# A nanobody on the helical face of CsgE

The surface covered by this nanobody consisted of one face of a long helix, the end of a neighboring helix and a short adjoining loop. It belonged to CsgE from Alteromonadales, a component of curli production, assembly and transport. All structures and binding effects described here were computed, and none was measured.

Target sequence: MAQEIPISGLIIDSTISRQGHDFANQLSRFWQDIPNTFGKNVVVKEIILPQAGTQVDVIFDKKIIYRTNFGRRLLPLDEKVNQAVVRLVNAVAQTYAEEENPDLAGDEW

Starting nanobody: QVQLQESGGGLVQPGGSLRLSCAASGTISRIYLLGWYRQAPGKERELVASILNNGYTDYAESVEGRFTISRDNVKNTLYLQMNSLKPEDTAMYYCRDILRGSWGQGTQVTVSS

A model of the two together, with the target as the first chain:
């Protein structure tokens, strides 16, 4: 076997609302298709804002890589999921670059 | 890994149009995110437009409404239609498999009167 088995991380759904759960579920379908995340997980967090509705954050590698709000006159759910997938793929690509060039991760001792 | 080759650059006047092509040596339908980048002299390379394998597109604010990214999975080709070109669009343009691809040589776009 010449190729290592890809290691995919999990989507951790920390949302509360139906909209948050639907977003996290759709995002996880795309996330499972990413070939290698080096075991890193995605966290989907929800913050209820009293006058602005639900804010949802997508967190990868301890960074918020996508933020959206659910409410009136906002993007459809599938558009939000597509936006998040673009951001996640870019974040994973940055991880691949770091693995190819270890000098970016540390200095010579 | 699919090899990508850019073409279609050239010299054009402000307000003009160009269509860039990116030919692939293999199947692009399995590439999750394809993109066009550009790099002007003395500047960092920036993402201009991207397209998911499901057809969803995203654009840099500076080009939205003027540029259109598309893909033809049968011809294994990515396109960038550039309309209403401005001198600030002058740059070397690169296509890329955003997740896994190396950089190619690019194609030069020069917007000048």
């Amino acid at each position: 076997m010449a190729q290592e088995i890809p290691i995919s991380g999990l989507i951790i759904d920390s949302t509360i609302s139906r909209q948050g759960h639907d977003f996290a579920n759709q995002l996880s379908r795309f996330w499972q298709d990413i070939p290698n995340t080096f075991g890193k997980n995605v966290v989907v967090k929800e913050i209820i804002l009293p006058q602005a509705g639900t804010q949802v954050d997508v967190i990868f590698d301890k960074k918020i890589i996508y933020r959206t709000n659910f409410g009136r006159r906002l993007l459809p759910l599938d558009e939000k999921v597509n936006q998040a997938v673009v951001r996640l793929v870019n974040a994973v690509a940055q991880t691949y670059a770091e693995e190819e060039n270890p000098d970016l991760a540390g200095d010579e001792w | 890994q699919v090899q990508l080759q850019e073409s279609g650059g050239g010299l054009v006047q402000p307000g003009g149009s160009l269509r860039l092509s990116c030919a692939a040596s293999g199947t692009i339908s399995r590439i999750y995110l394809l993109g066009w980048y550009r790099q002007a002299p003395g500047k960092e390379r920036e993402l201009v437009a991207s397209i998911l394998n499901n057809g969803y597109t995203d654009y840099a604010e500076s080009v939205e409404g003027r540029f259109t990214i598309s893909r033809d999975n049968v011809k294994n080709t990515l396109y960038l239609q550039m309309n209403s070109l401005k001198p600030e669009d002058t740059a070397m343009y690169y296509c890329r498999d955003i997740l896994r691809g190396s950089w190619g040589q690019g194609t030069q776009v020069t917007v000048s009167s």

Numbering runs sequentially along each chain, with no antibody scheme. At the start, the binder's CDR2 (L52, N54, Y56) lay along target E79 to V86, and its CDR3 (L99, R100) sat farther along the same helix, toward target Y96. In CDR1, binder Y32 reached target D33 and I34, while binder L33 rested on the helix. Each round altered the baseline, meaning the best design so far, and was compared with it.

## CDR2 and CDR3 along the long helix

The first round, N54→K, underperformed badly in silico. The binder's asparagine had hydrogen-bonded to target N82, whereas the lysine variant could not be docked with confidence. A long, charged side chain may have been a poor partner for that neutral amide and the nearby ring of target F30.

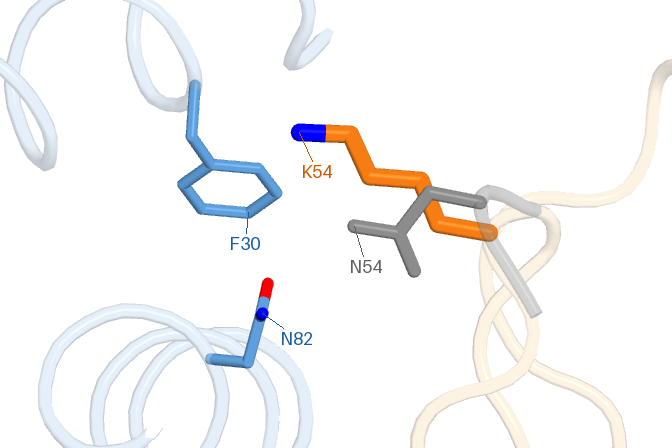
N54→K beside target F30 and N82, with the old side chain in gray, the new one in orange and target residues in blue. The close-ups each come from a single predicted structure, whose polar contacts are dashed; the discussion ignores those that don't recur across predictions.

L52→E together with L99→I was strongly disfavored by the calculation. Binder L52 had packed against target N82, V85 and V86, and binder L99 against P35, V89, V92, A93 and Y96. No reliable pose remained. Burying a carboxylate against valines was a plausible cause, though the differently branched isoleucine could also have contributed.

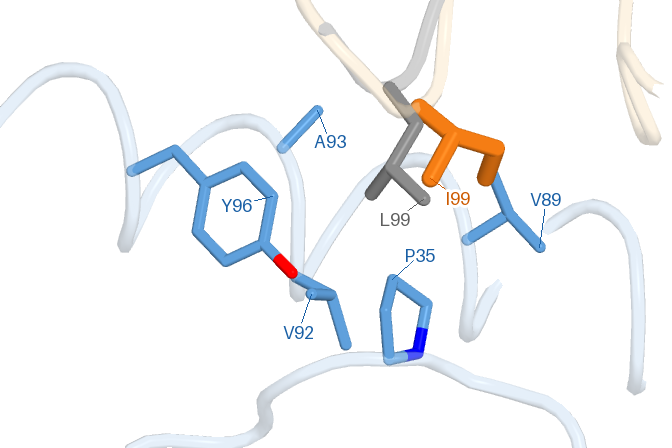
L99→I laid onto the earlier design's pose, with target P35, V89, V92, A93 and Y96.

R100→F scored level with the baseline and was not kept. The phenylalanine preserved the arginine's packing on target Y96 and also reached P35. Elsewhere, binder D58 met target V86, while binder Y32 lost its hydrogen bond to the backbone of target D33. The positive charge at this position appeared dispensable.

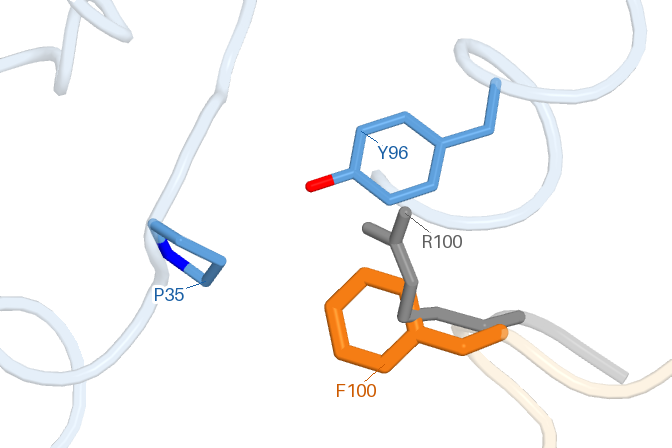
R100→F next to target P35 and Y96.

## CDR1 and the adjacent CDR2 strand

With Y32→I and L34→W, the design outperformed the baseline in silico, and both replacements were carried forward. The tyrosine had packed on target D33 and I34 and bonded to the D33 backbone; the isoleucine packed on target F30 instead. Binder position 34 had no stable target contact with either side chain. Binder Y56 lost touch with target Q83, and binder L99 with A93. A better hydrophobic fit at 32 or firmer loop support from the tryptophan might explain the gain, but neither was tested alone.

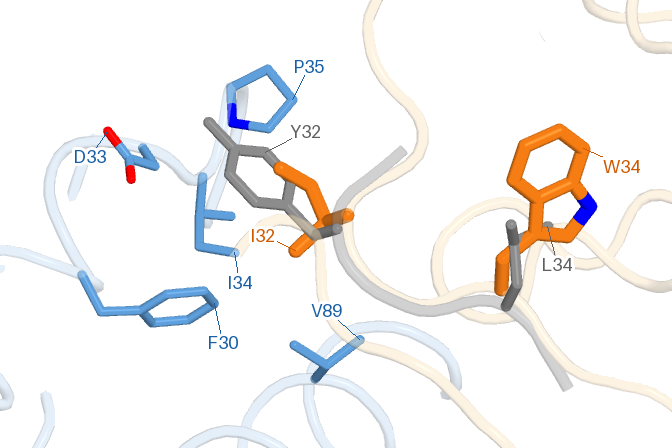
Y32→I and L34→W, shown with target F30, D33, I34, P35 and V89.

The pair W34→E and L52→I was predicted to be very harmful. The contacts did not explain this: binder I52 kept the leucine's partners, target N82, V85 and V86, and position 34 still made no lasting contact. Binder D58 and L99 even picked up target V86 and A93, respectively. The glutamate may have unsettled the nanobody's own packing, or the isoleucine may have fitted less well.

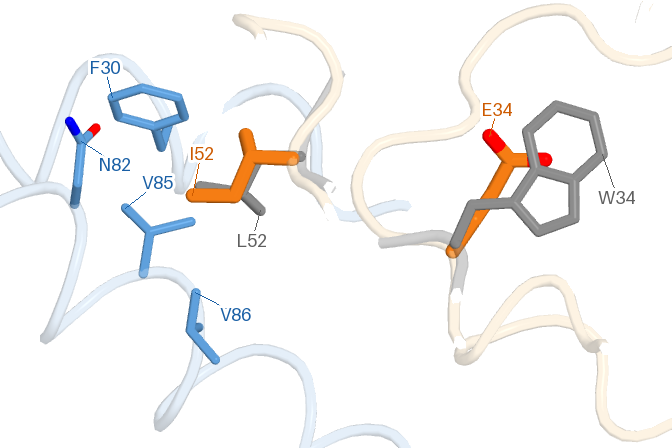
L52→I and W34→E, with target F30, N82, V85 and V86.

Combining L33→E with Y56→V gave a design far inferior by the score. Binder L33 had covered target V86 and V89, and binder Y56 had lain on N82 and V86. The variant's placement was too uncertain to read contacts from. A charge facing valines and the loss of a broad ring were both reasonable suspects.

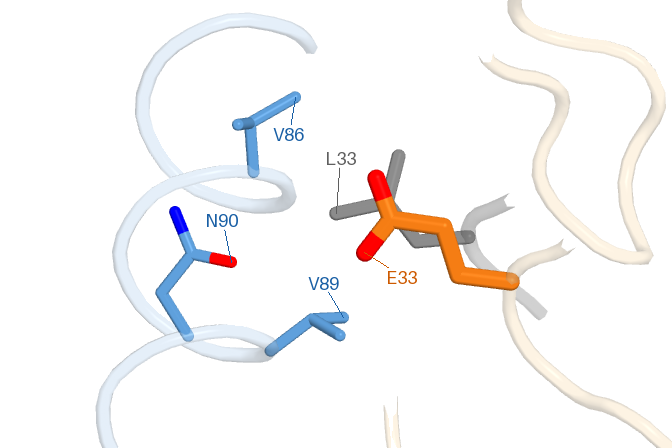
L33→E near target V86, V89 and N90.

T57→I made no real difference in silico and was left behind. Neither side chain engaged the target steadily, so the added hydrophobic surface presumably had nothing to pack against.

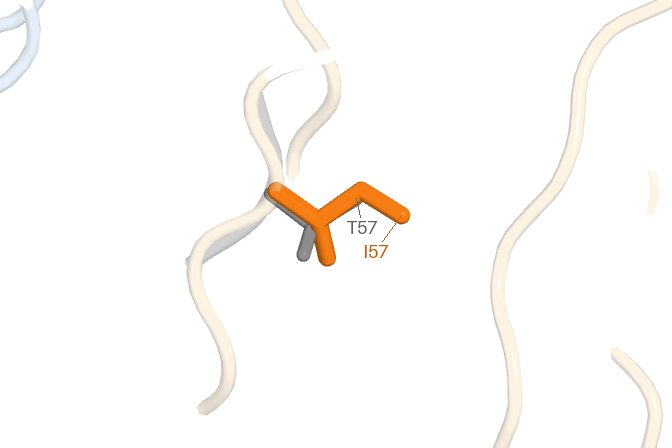
T57→I, with no target residue close enough to be drawn.

## The helix around N82 and V86

The calculation heavily disfavored L33→P with Y56→F. The binder's leucine had sat on target V86 and V89 and its tyrosine on N82 and V86, but no dependable pose emerged afterward. Proline restricts the backbone and could have distorted CDR1, while phenylalanine lacks only the tyrosine's hydroxyl. Because they came together, this round could not show whether that hydroxyl mattered.

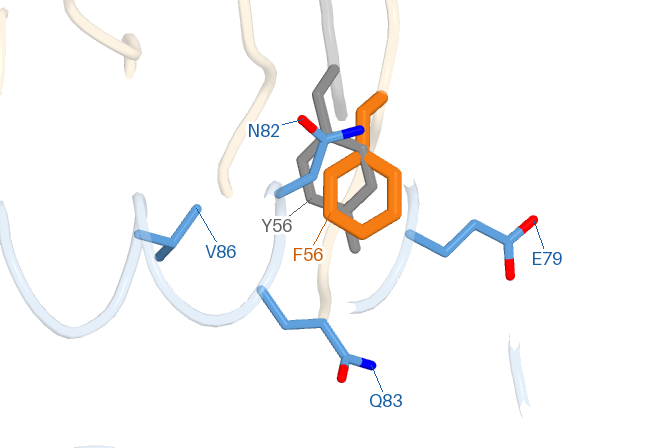
Y56→F alongside target E79, N82, Q83 and V86.

L52→Q plus Y56→V also fell far below the baseline in silico. Both original binder residues had packed on target N82 and V86, with L52 touching V85 as well, and the variant found no convincing position. Making one side chain polar and shrinking the other probably stripped much of the nonpolar cover from this patch.

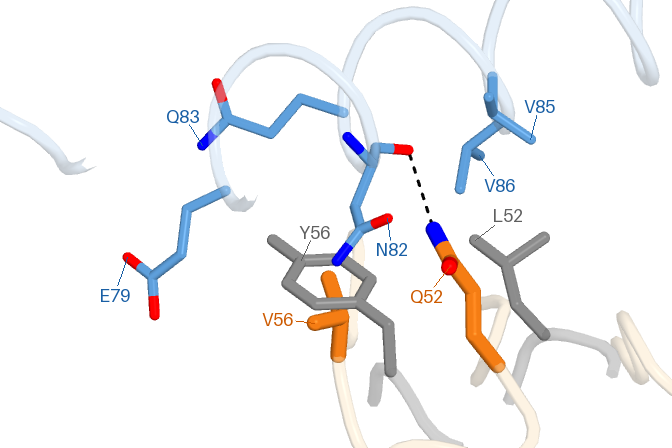
L52→Q and Y56→V, with target E79, N82, Q83, V85 and V86.

On its own, Y56→R was predicted to be severely harmful. The ring's packing on target N82 and V86 gave way to an unreliable pose. Although acidic target D78 and E79 were nearby, a flexible cation apparently could not stand in for a flat aromatic face.

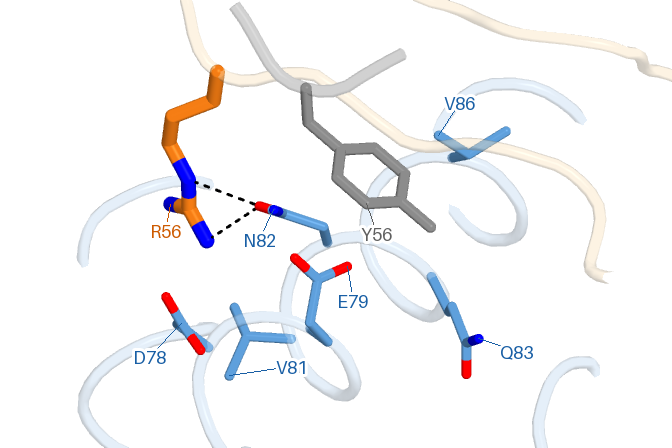
Y56→R among target D78, E79, V81, N82, Q83 and V86.

D58→E proved superior by the score and joined the baseline. The binder's aspartate had made no consistent contact, but the glutamate packed on target V86 and formed a salt bridge with R87. Binder Y56 also regained target Q83. The extra methylene likely gave the carboxylate the reach it needed while laying some carbon against the valine.

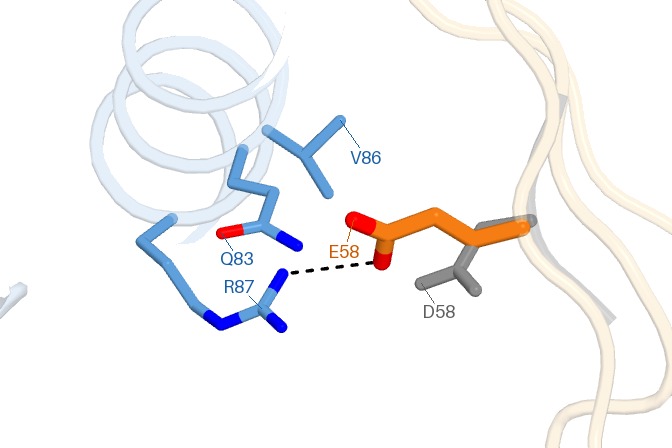
D58→E facing target Q83, V86 and R87.

Y56→I underperformed the new baseline by a wide margin in silico. The tyrosine had spanned target N82, Q83 and V86, and with isoleucine the model no longer placed the binder confidently. Taken with the arginine result, this suggested that neither length nor hydrophobicity sufficed, and that the tyrosine's shape or hydroxyl mattered.

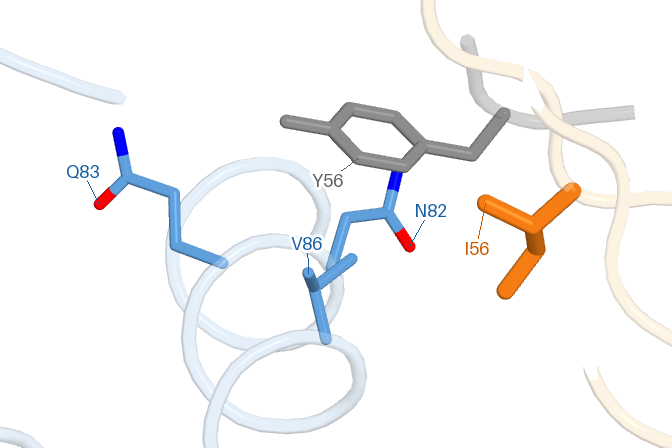
Y56→I against target N82, Q83 and V86.

## The base of CDR3

The binder replacement R96→K was predicted to be harmless but no help, so the arginine stayed. Neither residue held a steady target contact, and binder L99 regaining target A93 brought no evident benefit. The swap preserved the charge at a position that seemed peripheral.

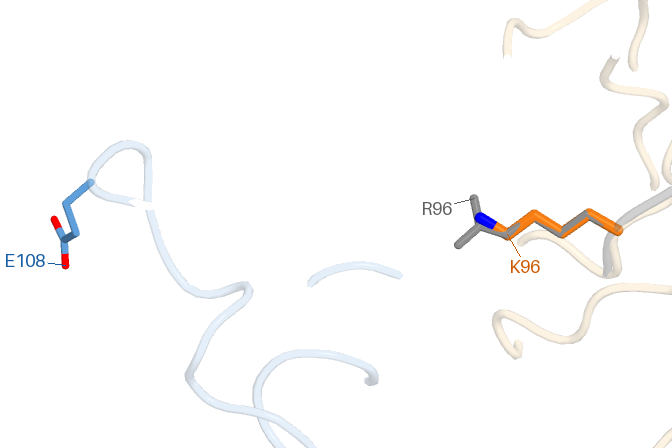
Binder R96→K, shown with target E108.

## Between the helices, from D33 across to R87

N54→S with E58→D was markedly inferior by the score. Binder S54 only grazed target N82, where the asparagine had made a hydrogen bond. Binder D58 lost the salt bridge to target R87 and hardly reached V86, and binder Y56 slipped off Q83. Both shorter side chains seemed to fall short of their partners, and the second undid the earlier gain at 58.

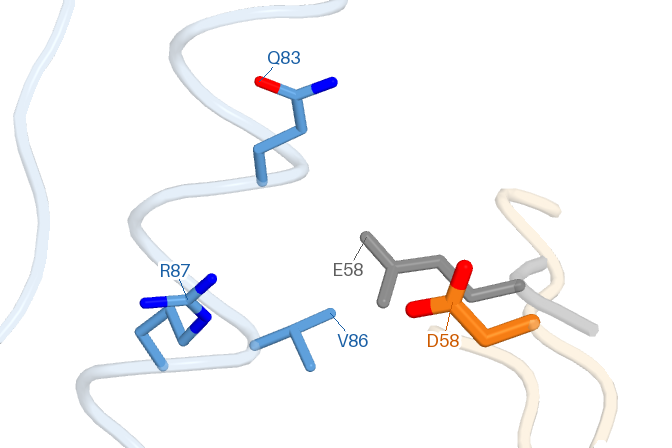
E58→D with target Q83, V86 and R87.

N53→Y neither outperformed nor underperformed the baseline in silico, and it was not adopted. The binder's asparagine had lacked a regular partner, whereas the tyrosine packed on target D33 and hydrogen-bonded to it. Bonding to an exposed aspartate may have done little more than replace water.

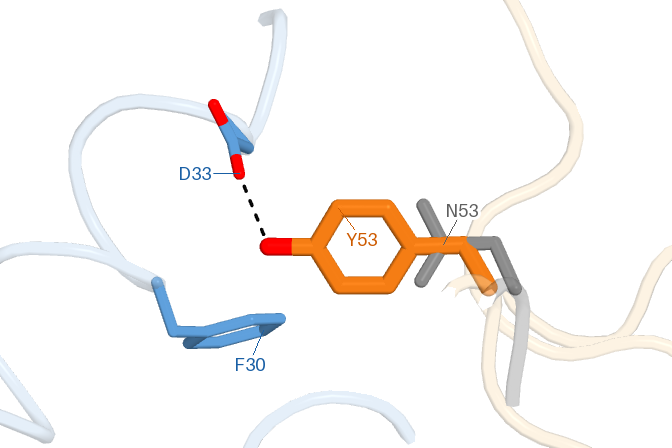
N53→Y near target F30 and D33.

The calculation was indifferent to N54→W, leaving the baseline unchanged. Tryptophan retained the hydrogen bond to target N82 and added packing on target F30 and V85. The site evidently had room for a large ring, although the extra contact did not become a predicted advantage.

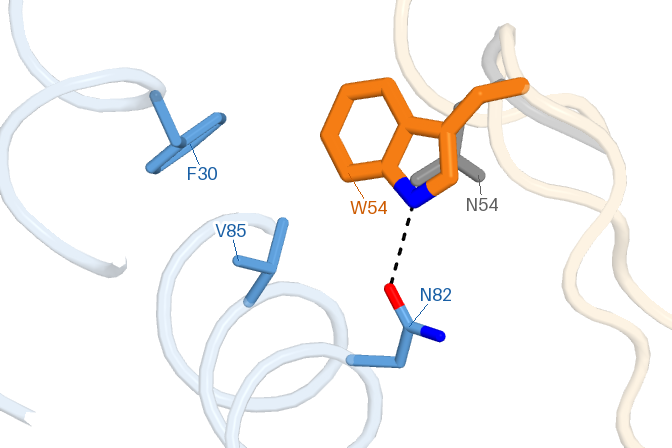
N54→W with target F30, N82 and V85.

Together, R30→Q and L33→A were predicted to be highly harmful. Binder R30 had only brushed target D33, and the glutamine made no sustained contact. Binder A33 kept target V89 but lost V86. Farther away, binder E58 lost both V86 and its salt bridge to R87, and binder Y56 lost Q83. New contacts from binder R96 to the backbone of target W109 and from binder L99 to target A93 did not compensate. Trimming the leucine may have let the nanobody shift, though the lost arginine could have played a part.

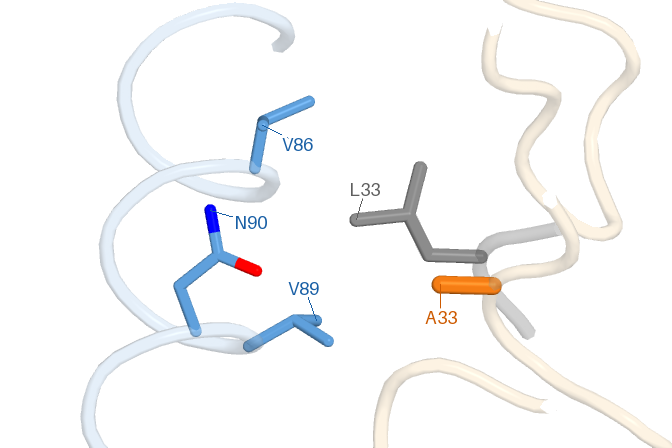
L33→A opposite target V86, V89 and N90.

N53→Y paired with N54→Y was favored by the calculation and became the baseline. Binder Y53 again packed on and hydrogen-bonded to target D33. Binder Y54 kept the asparagine's hydrogen bond to target N82 while adding packing on F30 and N82. Meanwhile, binder L33 lost target V86, and binder Y56 lost Q83. Since Y53 alone had been neutral, the gain probably came from Y54 or from the two rings working together.

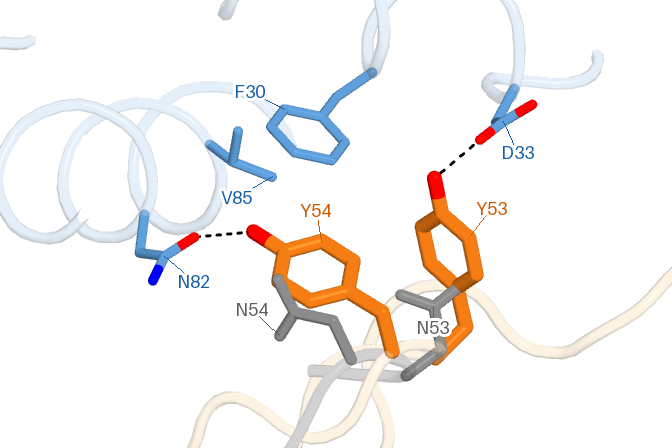
N54→Y and N53→Y, with target F30, D33, N82 and V85.

L52→D with E58→D left the design drastically inferior by the score. Binder L52 had packed on target V85 and V86, and binder E58 had touched V86 and paired with R87. No trustworthy pose survived. The variant likely suffered both from a charge aimed at valines and from an acid too short for the arginine.

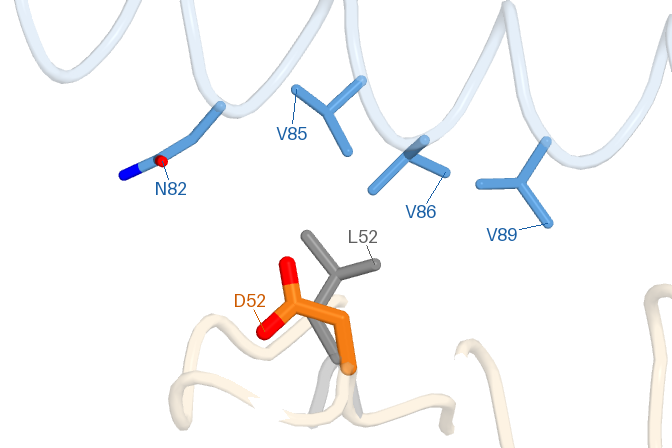
L52→D laid onto the earlier design's pose, with target N82, V85, V86 and V89.

## The whole interface

The best design overall carried Y32→I, L34→W, N53→Y, N54→Y and D58→E. It far outperformed the starting nanobody in silico, with a confidently modelled interface.

Final nanobody: QVQLQESGGGLVQPGGSLRLSCAASGTISRIILWGWYRQAPGKERELVASILYYGYTEYAESVEGRFTISRDNVKNTLYLQMNSLKPEDTAMYYCRDILRGSWGQGTQVTVSS

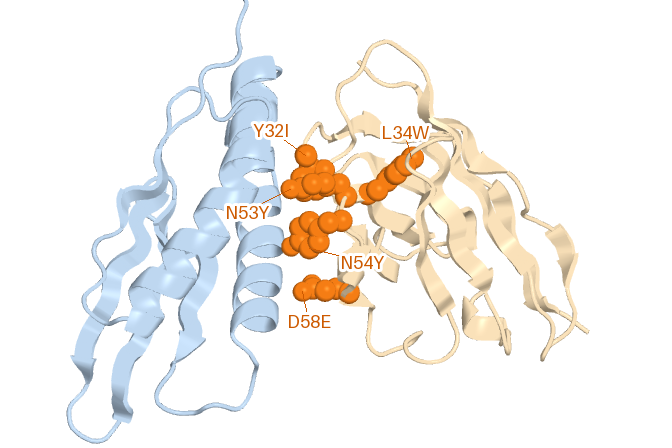
The final complex, with the target in pale blue, the binder in pale orange and side chains that differ from the start as orange spheres.

The predictions favored nonpolar cover over the target's hydrophobic face. In the final model, binder L52 sat on target V85 and V86, binder L33 on V89, binder I32 on I34 and V89, and binder L99 on P35, V89, V92 and Y96. Every variant that replaced L33 or L52 fared much worse, though always alongside another replacement. Binder W34 came with a gain despite making no steady contact.

Around that core, the calculation favored rings that could also hydrogen-bond: binder Y53 at target D33, binder Y54 at F30 and N82, and binder Y56 on E79, N82 and V86, with a bond to E79. Charges suited the rim, where binder E58 reached target R87 and binder R30 formed a salt bridge with target D33. Binder positions 57, 96 and 100 tolerated the replacements tried.

The predictions argued against lysine at binder position 54, giving up the tyrosine at 56, shortening the glutamate at 58, and pointing charged or polar side chains at the target's valines.